The surface this binder covers on its target, a PAS domain-containing protein, takes in the end of a helix, a neighboring strand and the loops nearby. The binder is a 63-residue miniprotein that meets it with a helix and a β-sheet. Every structure here is a computed model, and every outcome is a prediction rather than a measurement.

Target sequence: MAHLFICPNCGTRSTASDRQRGFSREARGCPKCGHTFLFELLDDYYPAPDAAFFAADQHGRLIHCGRGSFELTGLDDERVIGRPATEVLGLDWEDGTDYVEQALEWGVRVRDKRVRVHAEGDLPAEATADLFPAYDDDGGLLIILTPVKAAQSST

Starting binder: QSLRERQYEIHMYLRREAKRLFKYVIAELNNDGSTTIEAEDDDYILIITIYKTVRVIMRLRPN

A model of the two together, with the target as the first chain:
Amino acid sequence: MAHLFICPNCGTRSTASDRQRGFSREARGCPKCGHTFLFELLDDYYPAPDAAFFAADQHGRLIHCGRGSFELTGLDDERVIGRPATEVLGLDWEDGTDYVEQALEWGVRVRDKRVRVHAEGDLPAEATADLFPAYDDDGGLLIILTPVKAAQSST
Amino acid sequence: QSLRERQYEIHMYLRREAKRLFKYVIAELNNDGSTTIEAEDDDYILIITIYKTVRVIMRLRPN
Repeated sequence: MAHLFICPNCGTRSTASDRQRGFSREARGCPKCGHTFLFELLDDYYPAPDAAFFAADQHGRLIHCGRGSFELTGLDDERVIGRPATEVLGLDWEDGTDYVEQALEWGVRVRDKRVRVHAEGDLPAEATADLFPAYDDDGGLLIILTPVKAAQSST
Repeated sequence: QSLRERQYEIHMYLRREAKRLFKYVIAELNNDGSTTIEAEDDDYILIITIYKTVRVIMRLRPN
């Protein structure tokens, strides 16, 4: 049975014939860009080409901004690393639940949640969020924000 | 104590026990608000679903 993984930097999907021990990142790097750790996916998850990738630590503080992050937010890695992801991205969840906190606290993957993104002075954008926690000793969270296109949201 | 708080307590207890017994444990928040814990070793996969009503369903199958 194949297990699917995704790179938080370039979004490259990869497979293994069995799970890595402990969802660990130390034994596996991204086959495309060499990023040092991966997140495990649900079956059938395929990130959109315009999806924005962010990684946070076990406390919800940004540790990486990957593919699409600048296009969505205008944020520079060096200015935002170490800051709370929810604050920096200005996440305003449609149903009022803090899904970053839920994913980290419960250790659960979260999919398809509507969120407004108010990154530092930019006009707000609407997105859907998919969140994938790491289950190893280091913890962490992959945050994938897919912009909601005007044609899809207006109809 | 709310049912959501009770669901959380059950989820965390079962996830900790699954991690003690199996090599790999992952979990998901389902769209209906239930949570699913999947625990795996070389021989078996254990799937636990914990509903908002605090019903718990467990399935064990060969890997």

Each variant is made from, and compared with, the parent sequence, meaning the best design so far. Substitutions are always in the binder.

## Variant 1: R4Y

Problem: Briefly, what does R4Y do to binding?

Solution: It improves predicted binding and is carried forward. In the binder's helix, both arginine and tyrosine lie against target W106, but an aromatic ring may be the better partner for tryptophan. Binder M12 also gains contact with W106, and binder I26 with target L42.

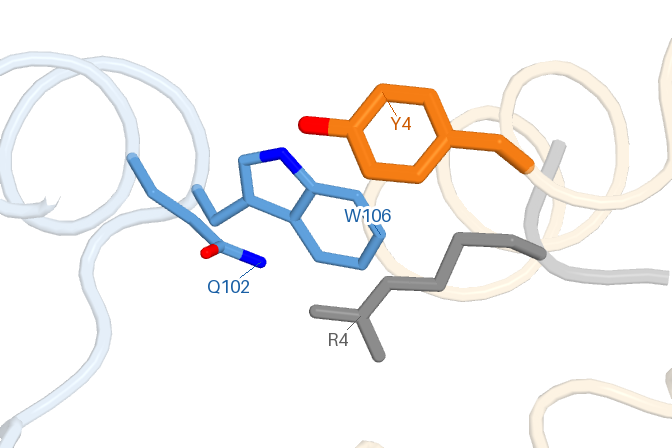
R4Y near target Q102 and W106, with the old side chain gray, the new one orange and target residues blue. The close-ups each come from a single predicted structure, whose polar contacts are dashed; the discussion ignores those that don't recur across predictions.

## Variant 2: Y8L

Problem: Suppose someone swaps in Y8L. Is that an upgrade?

Solution: No, a predicted downgrade. Leucine still meets target E105 and W106 from the helix, but binder M12 loses W106 and binder L29 loses target Q102. Tyrosine may help seat the surrounding interface.

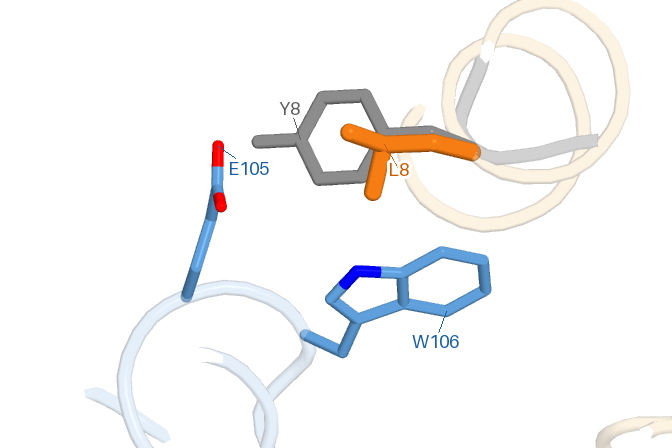
Y8L beside target E105 and W106.

## Variant 3: Y8I and N63E

Problem: Compare the Y8I, N63E variant with the parent sequence: which binds more tightly?

Solution: The parent is predicted to, by far, and the variant cannot be placed reliably. Binder Y8 contacts target E105 and W106, whereas terminal N63 has no steady partner. That makes Y8I the likelier cause, though neither substitution is isolated.

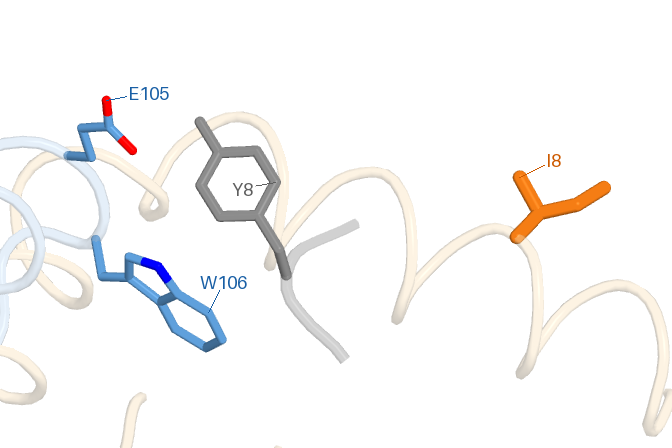
Y8I laid onto the parent's pose, with target E105 and W106.

## Variant 4: M12F

Problem: In short, how does M12F affect binding?

Solution: It severely impairs predicted binding, leaving no dependable arrangement of the complex. The parent's methionine reaches from the helix to target W106. A rigid ring may be hard to accommodate in this particular sequence.

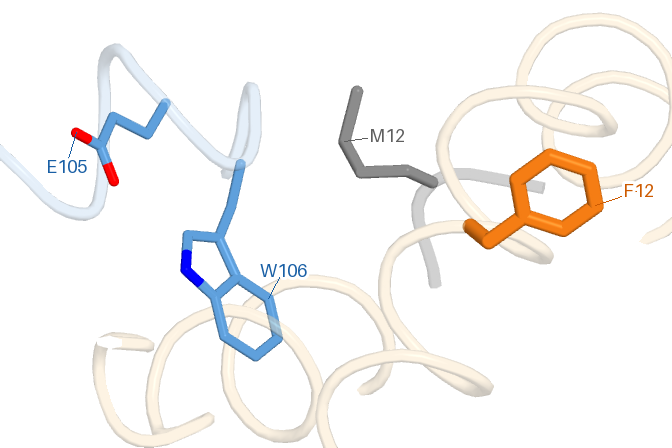
M12F overlaid on the parent's pose, with target E105 and W106.

## Variant 5: E28R

Problem: Would swapping in E28R be an upgrade?

Solution: No, more of a wash in the prediction, so it is not kept. Glutamate in the first strand rests against target R109, while arginine only grazes V108 and R109. Gains elsewhere may compensate: binder Y4 hydrogen-bonds to target W106, binder R15 forms a salt bridge with target D137, and binder K19 meets target Y135.

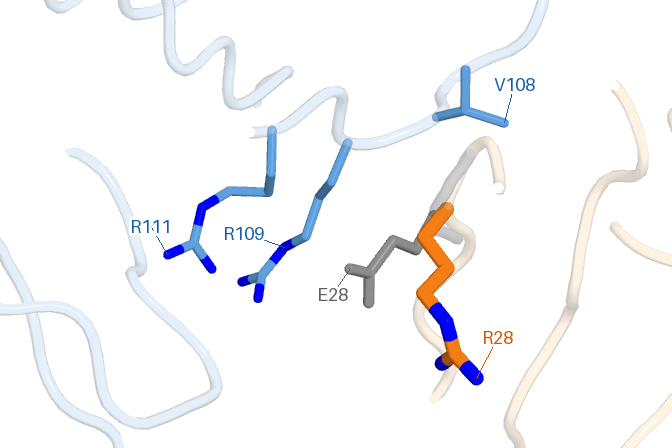
E28R with target V108, R109 and R111.

## Variant 6: R59L

Problem: Which binds more tightly, R59L or the parent sequence?

Solution: Neither; they are predicted to be equivalent, and the parent stays. At this position in the fourth strand, neither side chain makes lasting contact with the target.

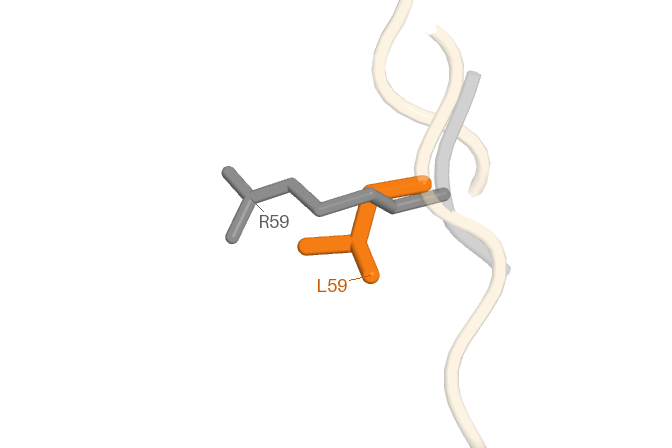
R59L, with no target residue close enough to draw.

## Variant 7: T35V

Problem: Briefly: T35V and binding?

Solution: Predicted binding suffers greatly, and the binder's placement becomes uncertain. Threonine in the second strand sits against target W106. Valine is similar in shape but lacks the hydroxyl, suggesting that this group matters, although the contacts do not show how.

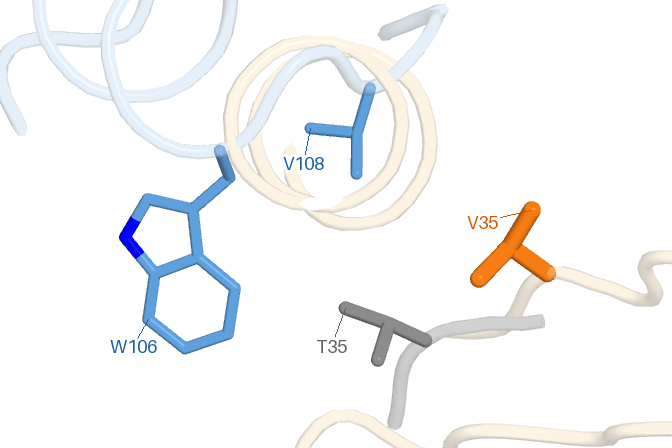
T35V laid onto the parent's pose, with target W106 and V108.

## Variant 8: Y24E

Problem: Suppose we introduce Y24E. Is that a step up?

Solution: No, a large predicted step down, with no trustworthy docking. Tyrosine in the first strand leans on target H3 and R19. Glutamate could complement arginine's charge, but probably cannot replace the ring's broad surface.

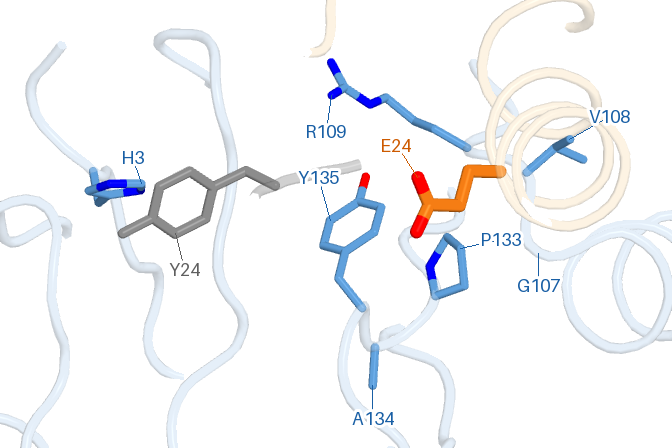
Y24E overlaid on the parent's pose, with target residues including H3, R109 and Y135.

## Variant 9: Y8W

Problem: Set Y8W beside the parent sequence: which holds the target more tightly?

Solution: The parent, by a wide predicted margin. Tryptophan keeps tyrosine's contact with target W106 but loses E105. Binder M12 and I26 also lose target W106 and L42, respectively, so the larger ring seems to disturb the fit.

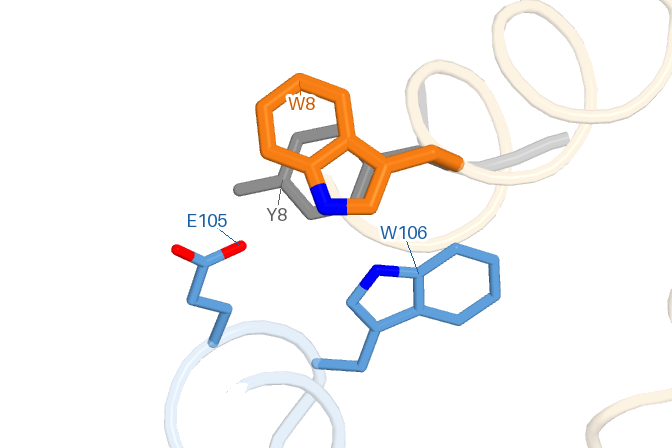
Y8W beside target E105 and W106.

## Variant 10: H11S

Problem: What does H11S do to binding?

Solution: It sharply weakens predicted binding, and the modeled complex becomes unreliable. Histidine in the helix both lies against target W106 and hydrogen-bonds to its backbone. Serine is probably too short to do both jobs.

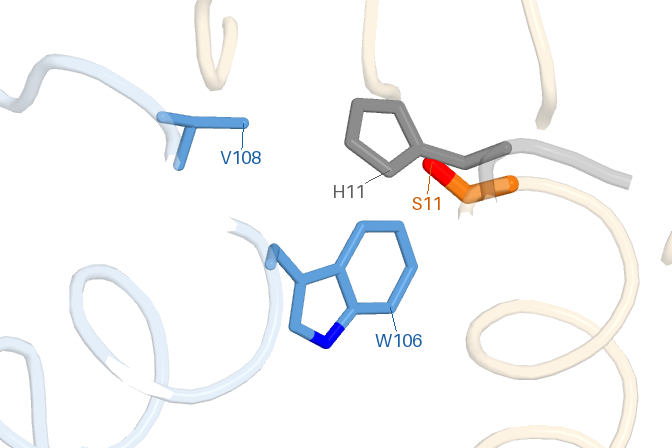
H11S with target W106 and V108.

## Variant 11: E28S

Problem: Imagine swapping in E28S. Is that an upgrade?

Solution: No, a steep predicted downgrade, with no clear position for the binder. The parent's glutamate lies along target R109. Since arginine is tolerated here, side-chain length may matter more than negative charge.

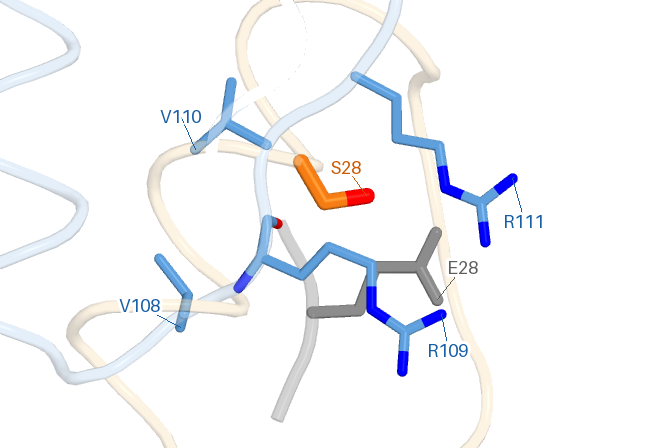
E28S laid onto the parent's pose, with target V108, R109, V110 and R111.

## Variant 12: A27Q

Problem: Between A27Q and the parent sequence, which is the tighter binder?

Solution: The prediction strongly favors the parent and finds no convincing fit for the variant. Alanine in the first strand touches target V108, while its backbone hydrogen-bonds to that of target R109. Glutamine probably crowds this close pairing of strands.

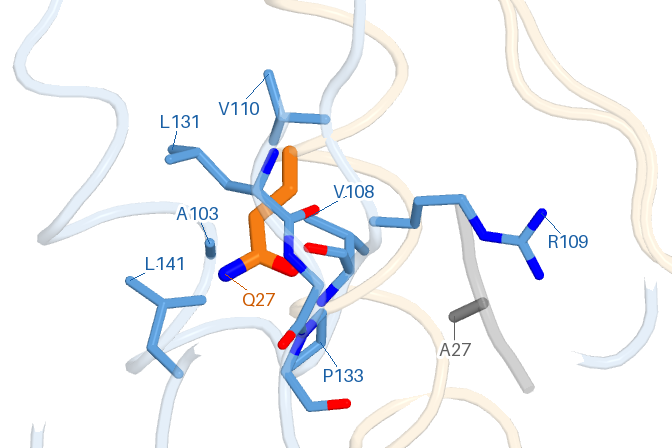
A27Q overlaid on the parent's pose, with target residues including V108, R109, F132 and P133.

## Variant 13: Y8F and N63Q

Problem: In brief, how do Y8F and N63Q together affect binding?

Solution: They greatly impair predicted binding and leave the pose in doubt. Phenylalanine retains the ring that meets target E105 and W106 in the parent, and binder N63 has no steady contact to lose. Tyrosine's hydroxyl may therefore matter, but an effect of N63Q cannot be excluded.

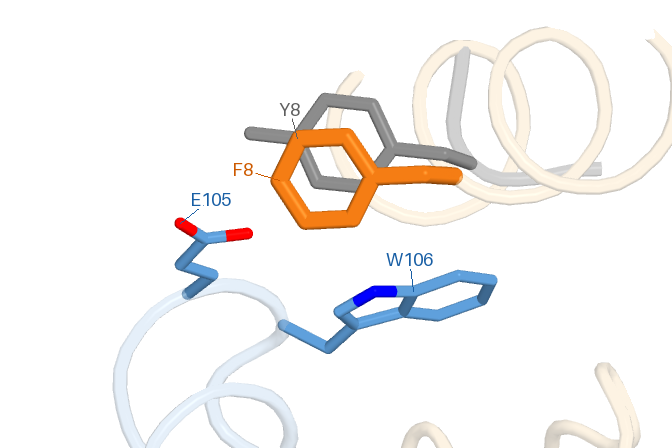
Y8F laid onto the parent's pose, with target E105 and W106.

## Variant 14: E40Y

Problem: Suppose someone swaps in E40Y. Is that an upgrade?

Solution: Yes, a predicted upgrade, and it joins R4Y in the parent sequence. Glutamate in the second strand touches target M1, whereas tyrosine has no steady partner in this model, so local contacts do not explain the gain. It may be indirect: binder Y4 gains a hydrogen bond to target W106, and binder R15 a salt bridge to target D137.

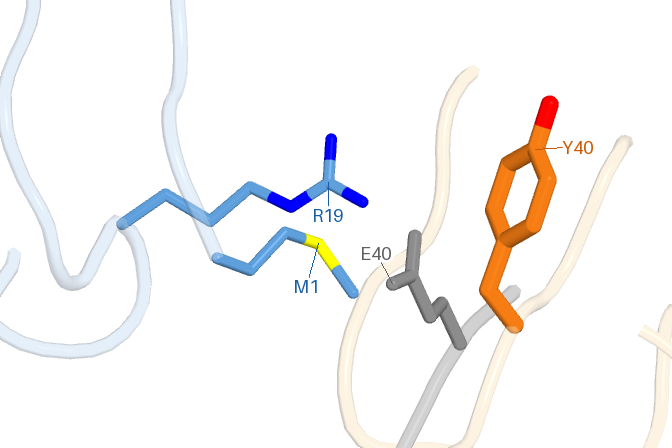
E40Y with target M1 and R19.

## Variant 15: Y8L and M12F

Problem: Compare the Y8L, M12F variant with the new parent sequence: which binds more tightly?

Solution: The parent is predicted to. Leucine retains contact with target E105 and W106, but phenylalanine loses methionine's contact with W106. A new hydrogen bond from binder Y4 to target E105 apparently does not make up the difference.

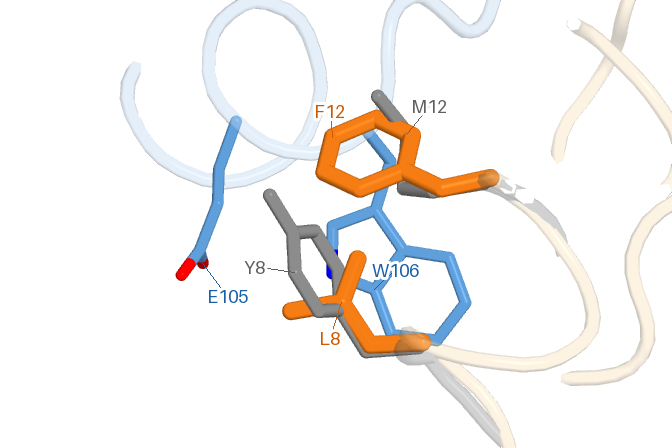
Y8L and M12F beside target E105 and W106.

## Variant 16: R15L

Problem: Briefly: R15L and binding?

Solution: There is little predicted effect, and arginine stays. This helix position trades a salt bridge with target D137 for glancing contact with W106 and G107. The bridge may contribute little, as is common when water competes for the charges.

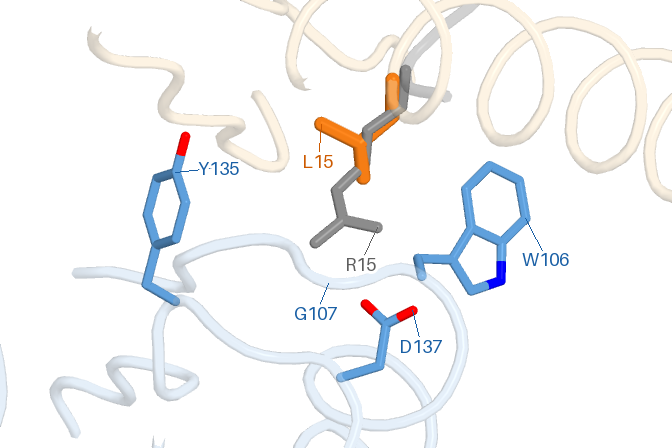
R15L with target W106, G107, Y135 and D137.

## Variant 17: M12F and E38I

Problem: Would M12F together with E38I be an upgrade?

Solution: Yes, the prediction improves, and both are carried forward. Isoleucine in the second strand reaches target M1, a suitably nonpolar partner, where glutamate has no steady contact. Position 12 again loses target W106, but binder Y8 gains a hydrogen bond to the backbone of target E105, and binder I26 gains target H3 and L41. Given M12F's earlier results, E38I is a tempting explanation, but it is never tested alone.

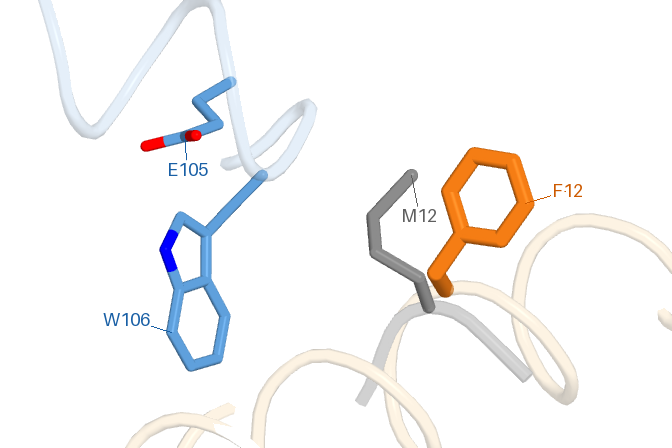
M12F beside target E105 and W106.

## Variant 18: Y4I and I26Y

Problem: Which binds more tightly, the Y4I, I26Y variant or the parent sequence?

Solution: The parent, by a large predicted margin. Isoleucine at position 4 only brushes target W106, giving up tyrosine's packing and hydrogen bond. Tyrosine at position 26, in the first strand, keeps target L41 and L42 and hydrogen-bonds to target E40, but loses H3 and R109. Binder Y40 also loses a hydrogen bond to target H3, and binder I45 its contact with target M1. Either substitution, or both, could be responsible.

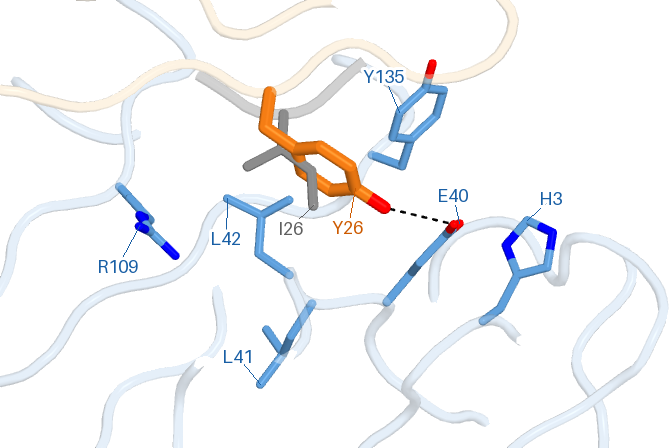
I26Y with target H3, E40, L41, L42, R109 and Y135.

## What the target wants

The best design carries R4Y, M12F, E38I and E40Y, and its predicted binding is far better than that of the starting binder.

Final binder: QSLYERQYEIHFYLRREAKRLFKYVIAELNNDGSTTIIAYDDDYILIITIYKTVRVIMRLRPN

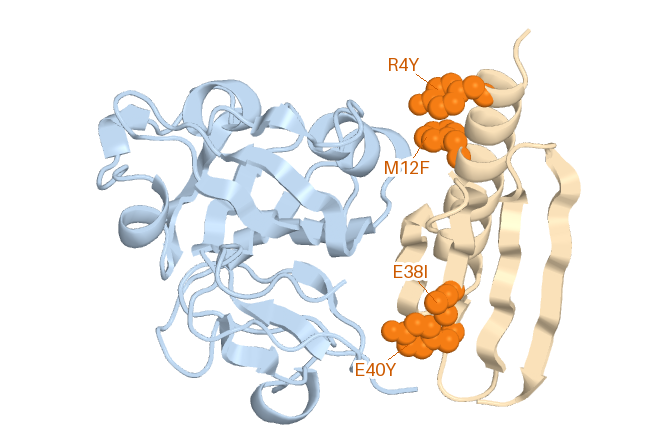
The final complex, with the target pale blue, the binder pale orange and side chains that differ from the start as orange spheres.

The predictions favor surrounding target W106 with side chains that combine packing with a polar group: binder Y4, Y8 and H11 from the helix, and T35 from the sheet. Along the first strand, they favor a small A27 and a long side chain at position 28, with the backbones of A27 and L29 paired to target R109. Near the target's N-terminus, they favor aromatic or nonpolar binder residues: Y24, I26 and Y40 meet target H3 in the final model, while I38 and Y40 meet target M1.

Binder positions 15 and 59 tolerate leucine, and phenylalanine at 12 depends on the surrounding sequence. The predictions argue against replacing Y8, shortening residue 11 or 28 to serine, putting glutamate at 24, adding bulk at 27, or removing the hydroxyl of T35.